# Shaping a minibinder for holo-[acyl-carrier-protein] synthase

The target, holo-[acyl-carrier-protein] synthase from Gammaproteobacteria: MISGIGTDLIYIERIDATWQRFGERFLKRLLSENEYRQFESRGRDVRYLAKRFAAKEAAAKALGVGIGARARLCEIEVLNNPLGKPELSFYGAAADTIREQGIVGSHIALTDESDLAQAFVVFER

The starting 93-residue minibinder: HHYLLDEFIKDLEELFEFFQKKSSKDESEHFKLKKNIVKKKFKKLKKLEAELKKTTDPEEKKRDEKEIEETADDLFDIFLAFLIVFYFKKEDQ

Predicted starting complex, target first:
Amino acid sequence: MISGIGTDLIYIERIDATWQRFGERFLKRLLSENEYRQFESRGRDVRYLAKRFAAKEAAAKALGVGIGARARLCEIEVLNNPLGKPELSFYGAAADTIREQGIVGSHIALTDESDLAQAFVVFER
Amino acid sequence: HHYLLDEFIKDLEELFEFFQKKSSKDESEHFKLKKNIVKKKFKKLKKLEAELKKTTDPEEKKRDEKEIEETADDLFDIFLAFLIVFYFKKEDQ
């Protein structure tokens, strides 16, 4: 049973501008530790950041709570399985929200094209 | 690595003003909910900042600074979503 759907579409330039202004504080609020290491190993690509931001916004929308105390950006983790498919993991308050809503499965798709990044998230219960 | 807390709070004050200006024009339910949360947290931040100036006990000072940092980070998380929507740049104001 689908319990939530969320999507987000953002201009990569806006992520770049935010990163240029706030530097490491932005990165630490956006990324989990594992994502930060992956970001570093992939050459600090702004498109990585944009896709992560879109993914986490889409997930928060699918939860119906928005980014905040019930689901922080860095608590919603997007890494890849061995085949390269993106997968969601949740920590802290975000994990509690997932549990409280009885969510048992999550699905995510990511893309970027030209100046845009997009994510689409579906939760199951 | 040396982004001082005082400078960050000053940036948050600027972001708060920008958020209030833009959020008064957006009637989405998500912005209405965020507006109340942001106002409450910013008020808390200013109270803690004022209390920190009066604090002389080292242990109480550490506790106040930690709470200020946590409150500031919570505000920043909310403002990040807002900034991406409205493309805020300092020089554009």

The site is mostly helical. The target's Phe22, Phe26, Phe53 and Leu73 offer hydrophobic surface, while Arg14, Arg21, Arg25, Arg29 and Arg72 supply positive charge, and a strand contributes Asp8 through Ile10. All structures and outcomes here come from prediction rather than experiment.

Each design mutates the incumbent, the best binder so far. Mutated positions always belong to the binder.

## 1. D11R and I84S

Asp11, on helix 1, forms a salt bridge with target Arg21 and touches Phe22; Ile84, on helix 3, packs against Ile10, Ile15 and Phe53. The pair is predicted to be helpful and becomes the incumbent. In a shifted pose, Arg11 hydrogen-bonds to target Arg21's backbone despite their like charges, and Ser84 to Asp8 and, through the backbone, Arg14. These bonds may outweigh the lost contacts.

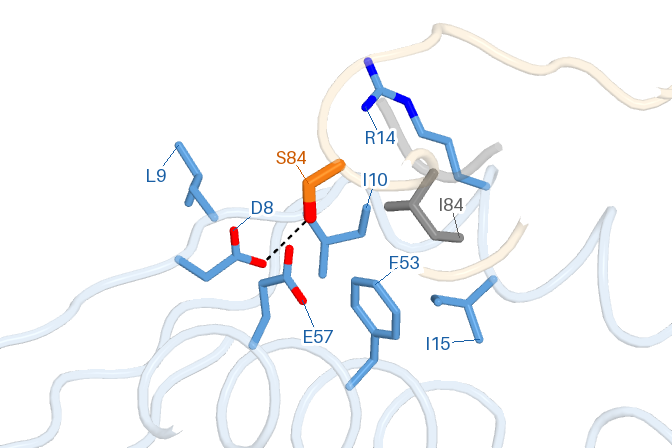
I84S near target Asp8, Arg14 and Phe53, with the old side chain gray, the new one orange and the target blue. Here and below, any dashes link polar atoms that lie close in one sampled model; the text goes by what most predictions agree on, which may be fewer bonds.

## 2. L5V and L80F

Leu5 grazes target Arg25, while Leu80 rests on Phe26 and Leu73. These mutations are predicted to be very harmful. Val5 has no stable contact, and Phe80 additionally reaches target Arg29, Leu30 and Phe53. More contact need not mean better fit: the ring may crowd this spot.

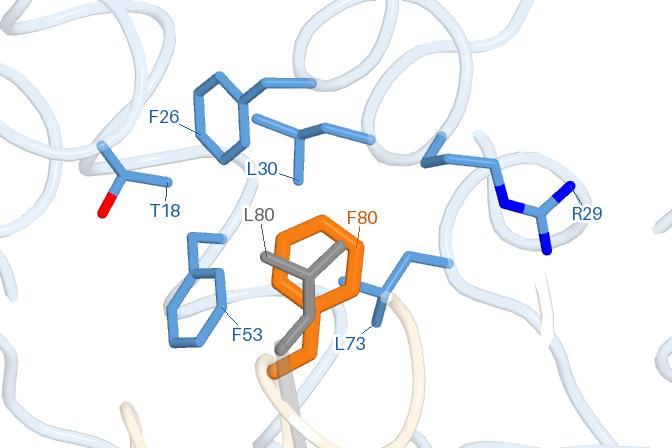
L80F among target Phe26, Arg29, Phe53 and Leu73.

## 3. K89R and Q93R

In the binder's tail, Lys89 brushes target Glu13 and Ala17, and Gln93 brushes Arg21. The change is predicted to be harmless, without improving on the incumbent. Arg89 stays peripheral, and Arg93's like charge near target Arg21 seems to cost little.

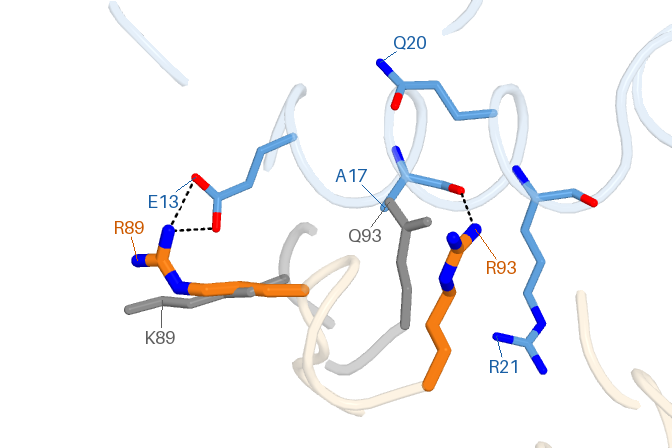
K89R and Q93R near target Glu13, Ala17 and Arg21.

## 4. D74E and L80K

Asp74 pairs with target Arg72, and Leu80 covers Phe26 and Leu73. The prediction is severely harmful, with no reliable placement of the binder. Putting lysine's charge against hydrophobic residues is the likelier cause, though the longer Glu74 may contribute.

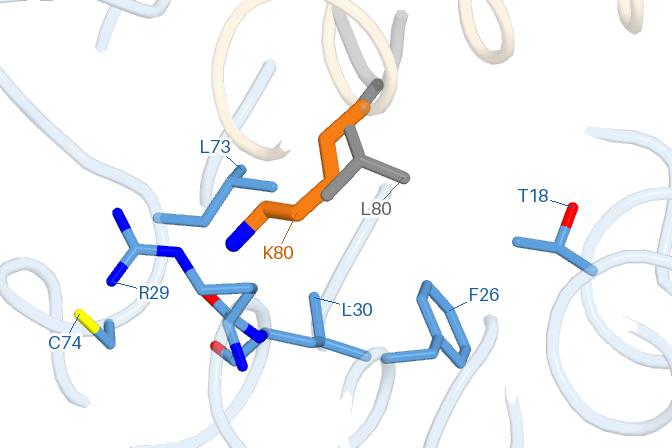
L80K overlaid on the earlier pose, near target Phe26, Arg29 and Leu73.

## 5. R11F and L15E

Arg11 and Leu15 both touch target Phe22, and Arg11 also bonds to Arg21's backbone. Replacing them is predicted to be harmless, leaving the incumbent in place. The pose shifts: Phe11 lies against target Arg21 and Phe22, Glu15 disengages, and binder Phe79 picks up Phe22, perhaps compensating.

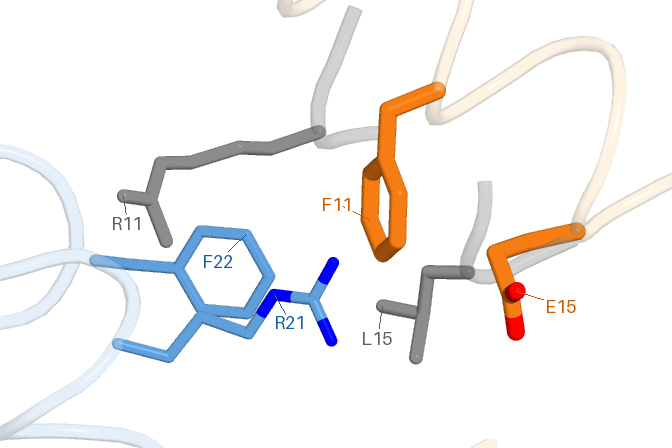
R11F and L15E beside target Arg21 and Phe22.

## 6. L15T and D73N

Leu15 leans on target Phe22; Asp73 forms a salt bridge with Arg25 and touches Arg29. This combination is predicted to be helpful, and both mutations carry forward. Thr15 hydrogen-bonds to target Arg21, while Asn73 gives up the bridge but keeps Arg29. The new bond may explain the gain, along with added packing by binder Phe79, Leu80 and Leu83.

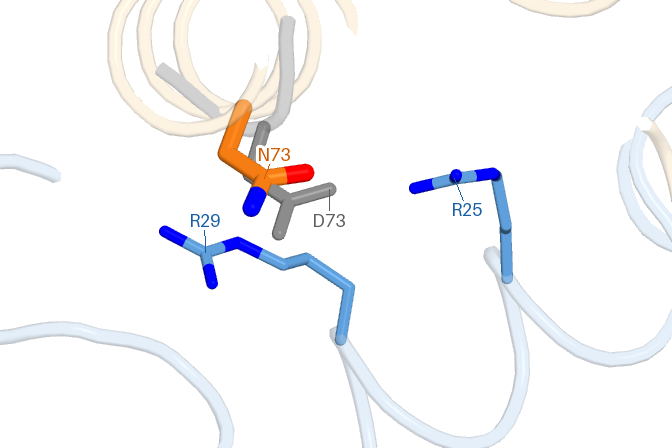
D73N beside target Arg25 and Arg29.

## 7. R11F and L80R

Arg11 hydrogen-bonds with target Arg21, and Leu80 now contacts Phe26, Arg29 and Leu73. The swaps are predicted to be highly harmful, and no dependable pose emerges. Since design 5 tolerated Phe11, suspicion falls on Arg80, a positive charge on hydrophobic surface beside target Arg29.

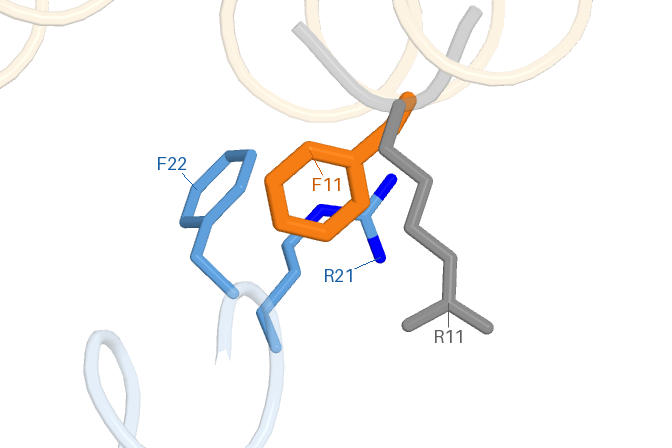
R11F overlaid on the earlier pose, beside target Arg21 and Phe22.

## 8. E69D and D77E

Glu69 makes a salt bridge to target Arg25, and Asp77 to Arg29 and Arg72. Exchanging the acids is predicted to be very harmful. The bridges all survive, so the contacts offer little explanation, although binder Leu83 loses target Arg14. Side-chain length may matter as well as charge.

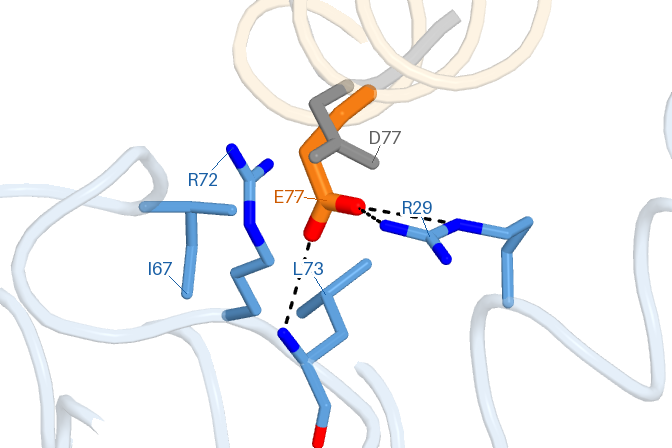
D77E near target Arg29 and Arg72.

## 9. F8Y and F76L

Phe8 packs against target Phe22 and Arg25, and Phe76 against Phe22, Phe26 and Arg29. Together the mutations are predicted to be helpful, giving a new incumbent. Tyr8 keeps the same partners, while Leu76 lets go of Phe26. The smaller leucine might seat helix 3 more comfortably, but neither mutation is tested alone.

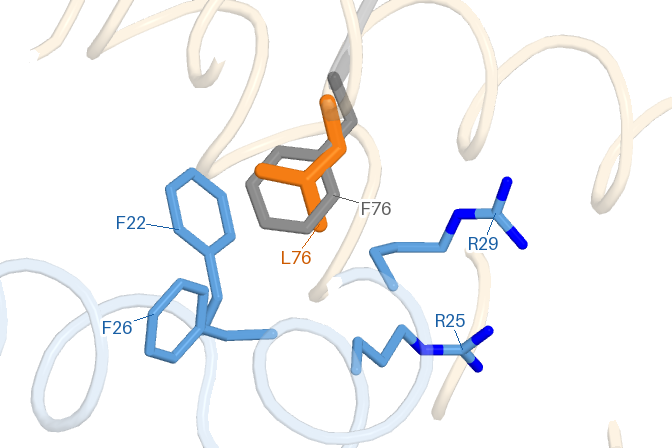
F76L among target Phe22, Arg25, Phe26 and Arg29.

## 10. Y87K and F88Y

Tyr87 skims target Arg14 and Arg21, and Phe88 rests on Arg14. The predicted effect is harmless, and the incumbent stays. Both replacements only graze Arg14, suggesting that this edge contributes little.

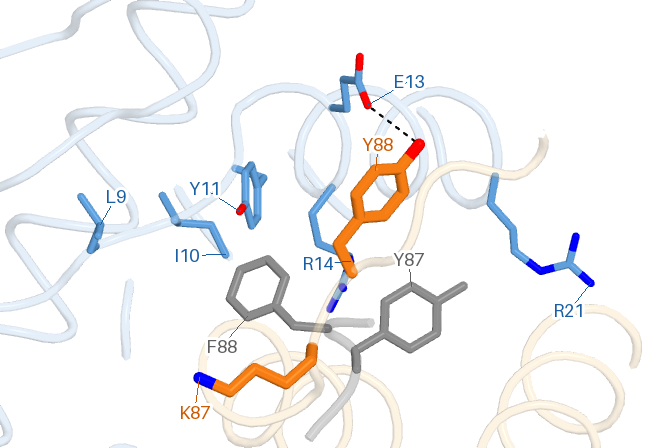
Y87K and F88Y near target Glu13, Arg14 and Arg21.

## 11. L45A and L83M

Leu45, on helix 2, has no lasting target contact; Leu83 sits against target Phe53. This design is predicted to be harmful. Met83 keeps Phe53 and adds a backbone hydrogen bond with Arg14, but the pose moves. Methionine may fit less well, or Ala45 may weaken the binder's own packing.

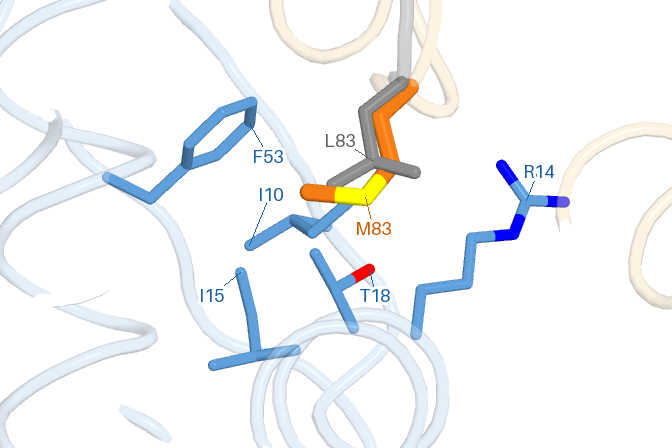
L83M near target Ile10, Arg14 and Phe53.

## 12. E69W and S84M

Glu69 pairs with target Arg25, and Ser84 hydrogen-bonds to Asp8. A strongly harmful effect is predicted. Trp69 merely lies against Arg25, while Met84 packs on Asp8 and Lys61, with a backbone bond to Arg14. Trading polar partners for hydrophobic bulk beside charged residues is a plausible cause.

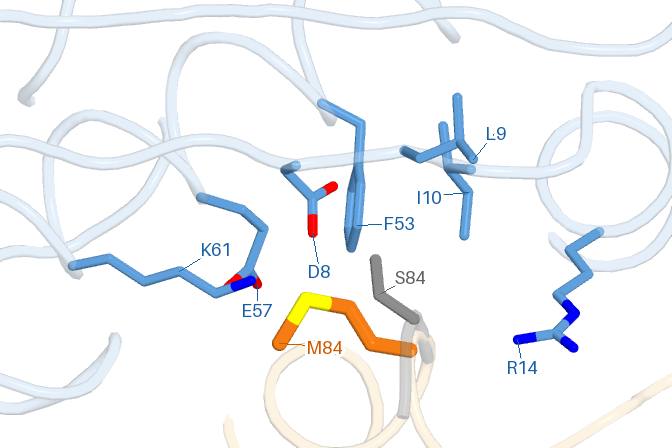
S84M near target Asp8, Arg14 and Lys61.

## 13. F16Y and F88Y

Phe16 makes no consistent target contact, and Phe88 touches target Arg14. Adding the hydroxyls is predicted to be harmless, with no gain to keep. Tyr16 remains outside the interface and Tyr88 only brushes Arg14, so little seems at stake.

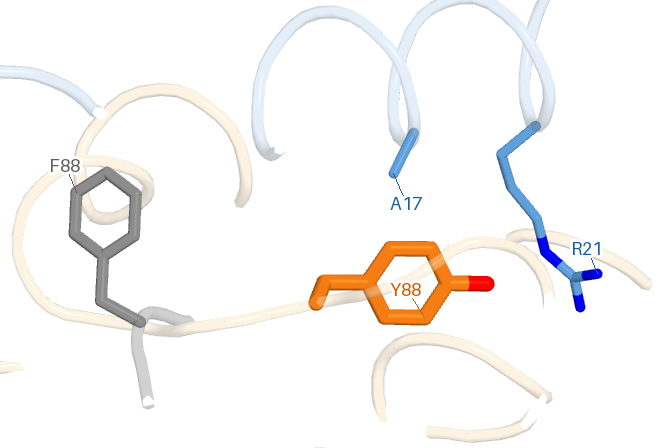
F88Y near target Ala17 and Arg21, with the old binder overlaid on the new pose.

## 14. Y8W and L83F

Tyr8 lies against target Phe22 and Arg25, and Leu83 against Phe53. The larger residues are predicted to be very harmful. Trp8 adds a hydrogen bond to target Phe22's backbone, and Phe83 reaches Ile10 and Arg14. However, binder Arg11 loses Phe22 and Ser84 loses Asp8, suggesting that the bulk displaces useful neighbors.

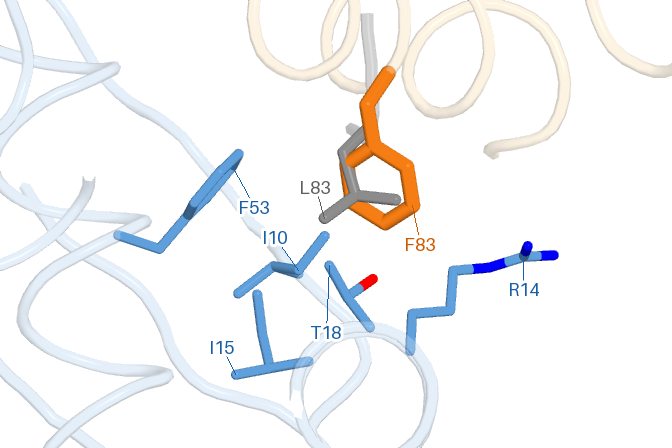
L83F among target Ile10, Arg14 and Phe53.

## 15. F88D and E91Y

Phe88 contacts target Arg14, and Glu91 sits near the similarly charged Glu13. This pair is predicted to be harmless and leaves the incumbent standing. Asp88 hardly reaches Arg14 and Tyr91 finds no stable partner, again pointing to a permissive tail.

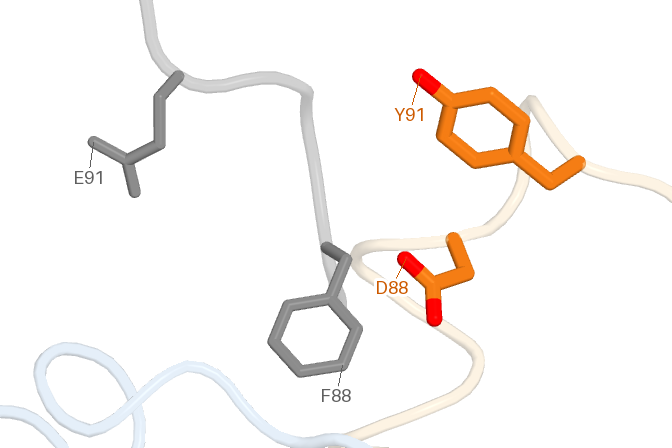
F88D and E91Y, with the old binder overlaid on the new pose and no target residue close enough to draw.

## 16. F79E and Y87L

Phe79 packs against target Phe22, while Tyr87 skims Arg14 and Arg21. The result is predicted to be severely harmful. Glu79 retains Phe22 and gains a salt bridge to Arg21 and a hydrogen bond to Thr18; Leu87 grazes the target's strand. But the pose shifts and binder Tyr8 loses Phe22 and Arg25, probably a poor trade.

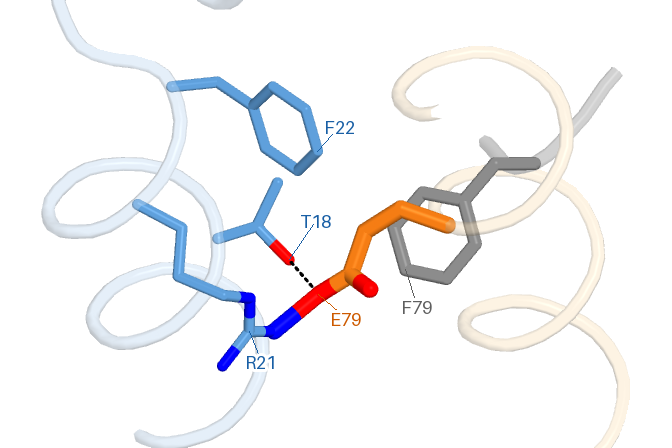
F79E beside target Thr18, Arg21 and Phe22.

## 17. N73Y and F88W

Asn73 touches target Arg29, and Phe88 touches Arg14. These substitutions are predicted to be harmful. Tyr73 spreads over target Arg25, Lys28 and Arg29, and Trp88 over Arg14, Ala17 and Arg21. Position 88 has tolerated other changes, so bulk at 73 is the likelier problem.

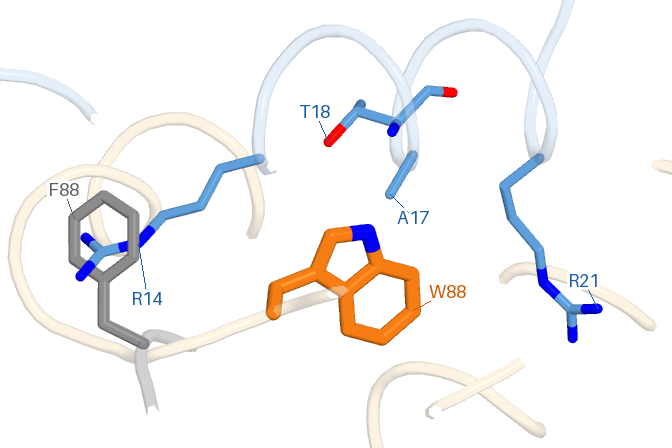
F88W near target Arg14, Ala17 and Arg21, with the old binder overlaid on the new pose.

## 18. D77L and L83V

Asp77 bridges target Arg29 and Arg72, and Leu83 contacts Phe53. The mutations are predicted to be very harmful, yielding no trustworthy pose. Leucine cannot form those salt bridges, and valine may fall short of Phe53.

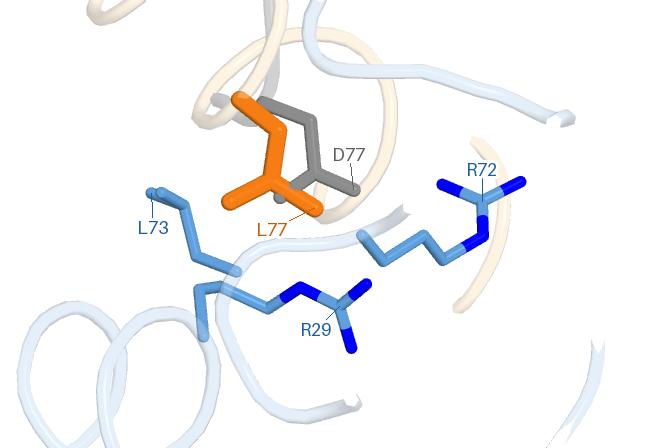
D77L overlaid on the earlier pose, near target Arg29, Arg72 and Leu73.

## What the target wants

The best binder is design 9, carrying F8Y, D11R, L15T, D73N, F76L and I84S. It is predicted to be far better than the start, with a confidently modelled interface.

Its sequence: HHYLLDEYIKRLEETFEFFQKKSSKDESEHFKLKKNIVKKKFKKLKKLEAELKKTTDPEEKKRDEKEIEETANDLLDIFLAFLSVFYFKKEDQ

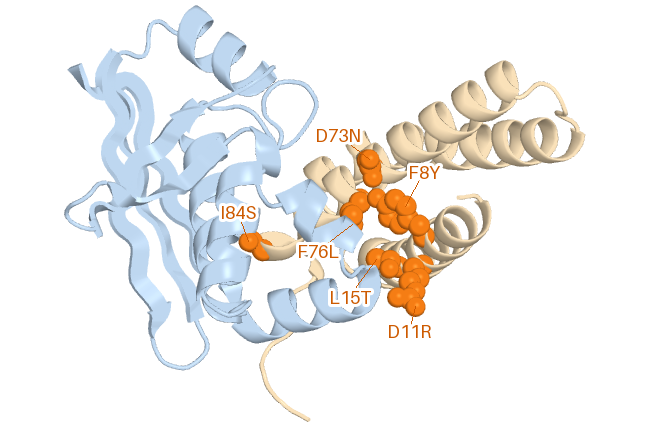
The final complex, with the target pale blue, the binder pale orange and mutated side chains as orange spheres.

The predictions favor a hydrophobic center without excess bulk: binder Tyr8, Leu12, Leu76 and Phe79 around target Phe22, Leu80 on Phe26 and Leu73, and Leu83 on Phe53. Around it, they favor binder Glu69, Asp74 and Asp77 pairing with target Arg25, Arg29 and Arg72. Compact polar residues suit binder positions 15, 73 and 84, facing target Arg21, Arg29 and Asp8 respectively. Position 11 accepts arginine or phenylalanine, and the tail is forgiving.

Because mutations come in pairs, individual blame remains an inference. Still, the predictions argue against charge at binder positions 79 and 80, large side chains at 73 and 84, replacing Leu80 or Leu83, and altering the acids, even conservatively.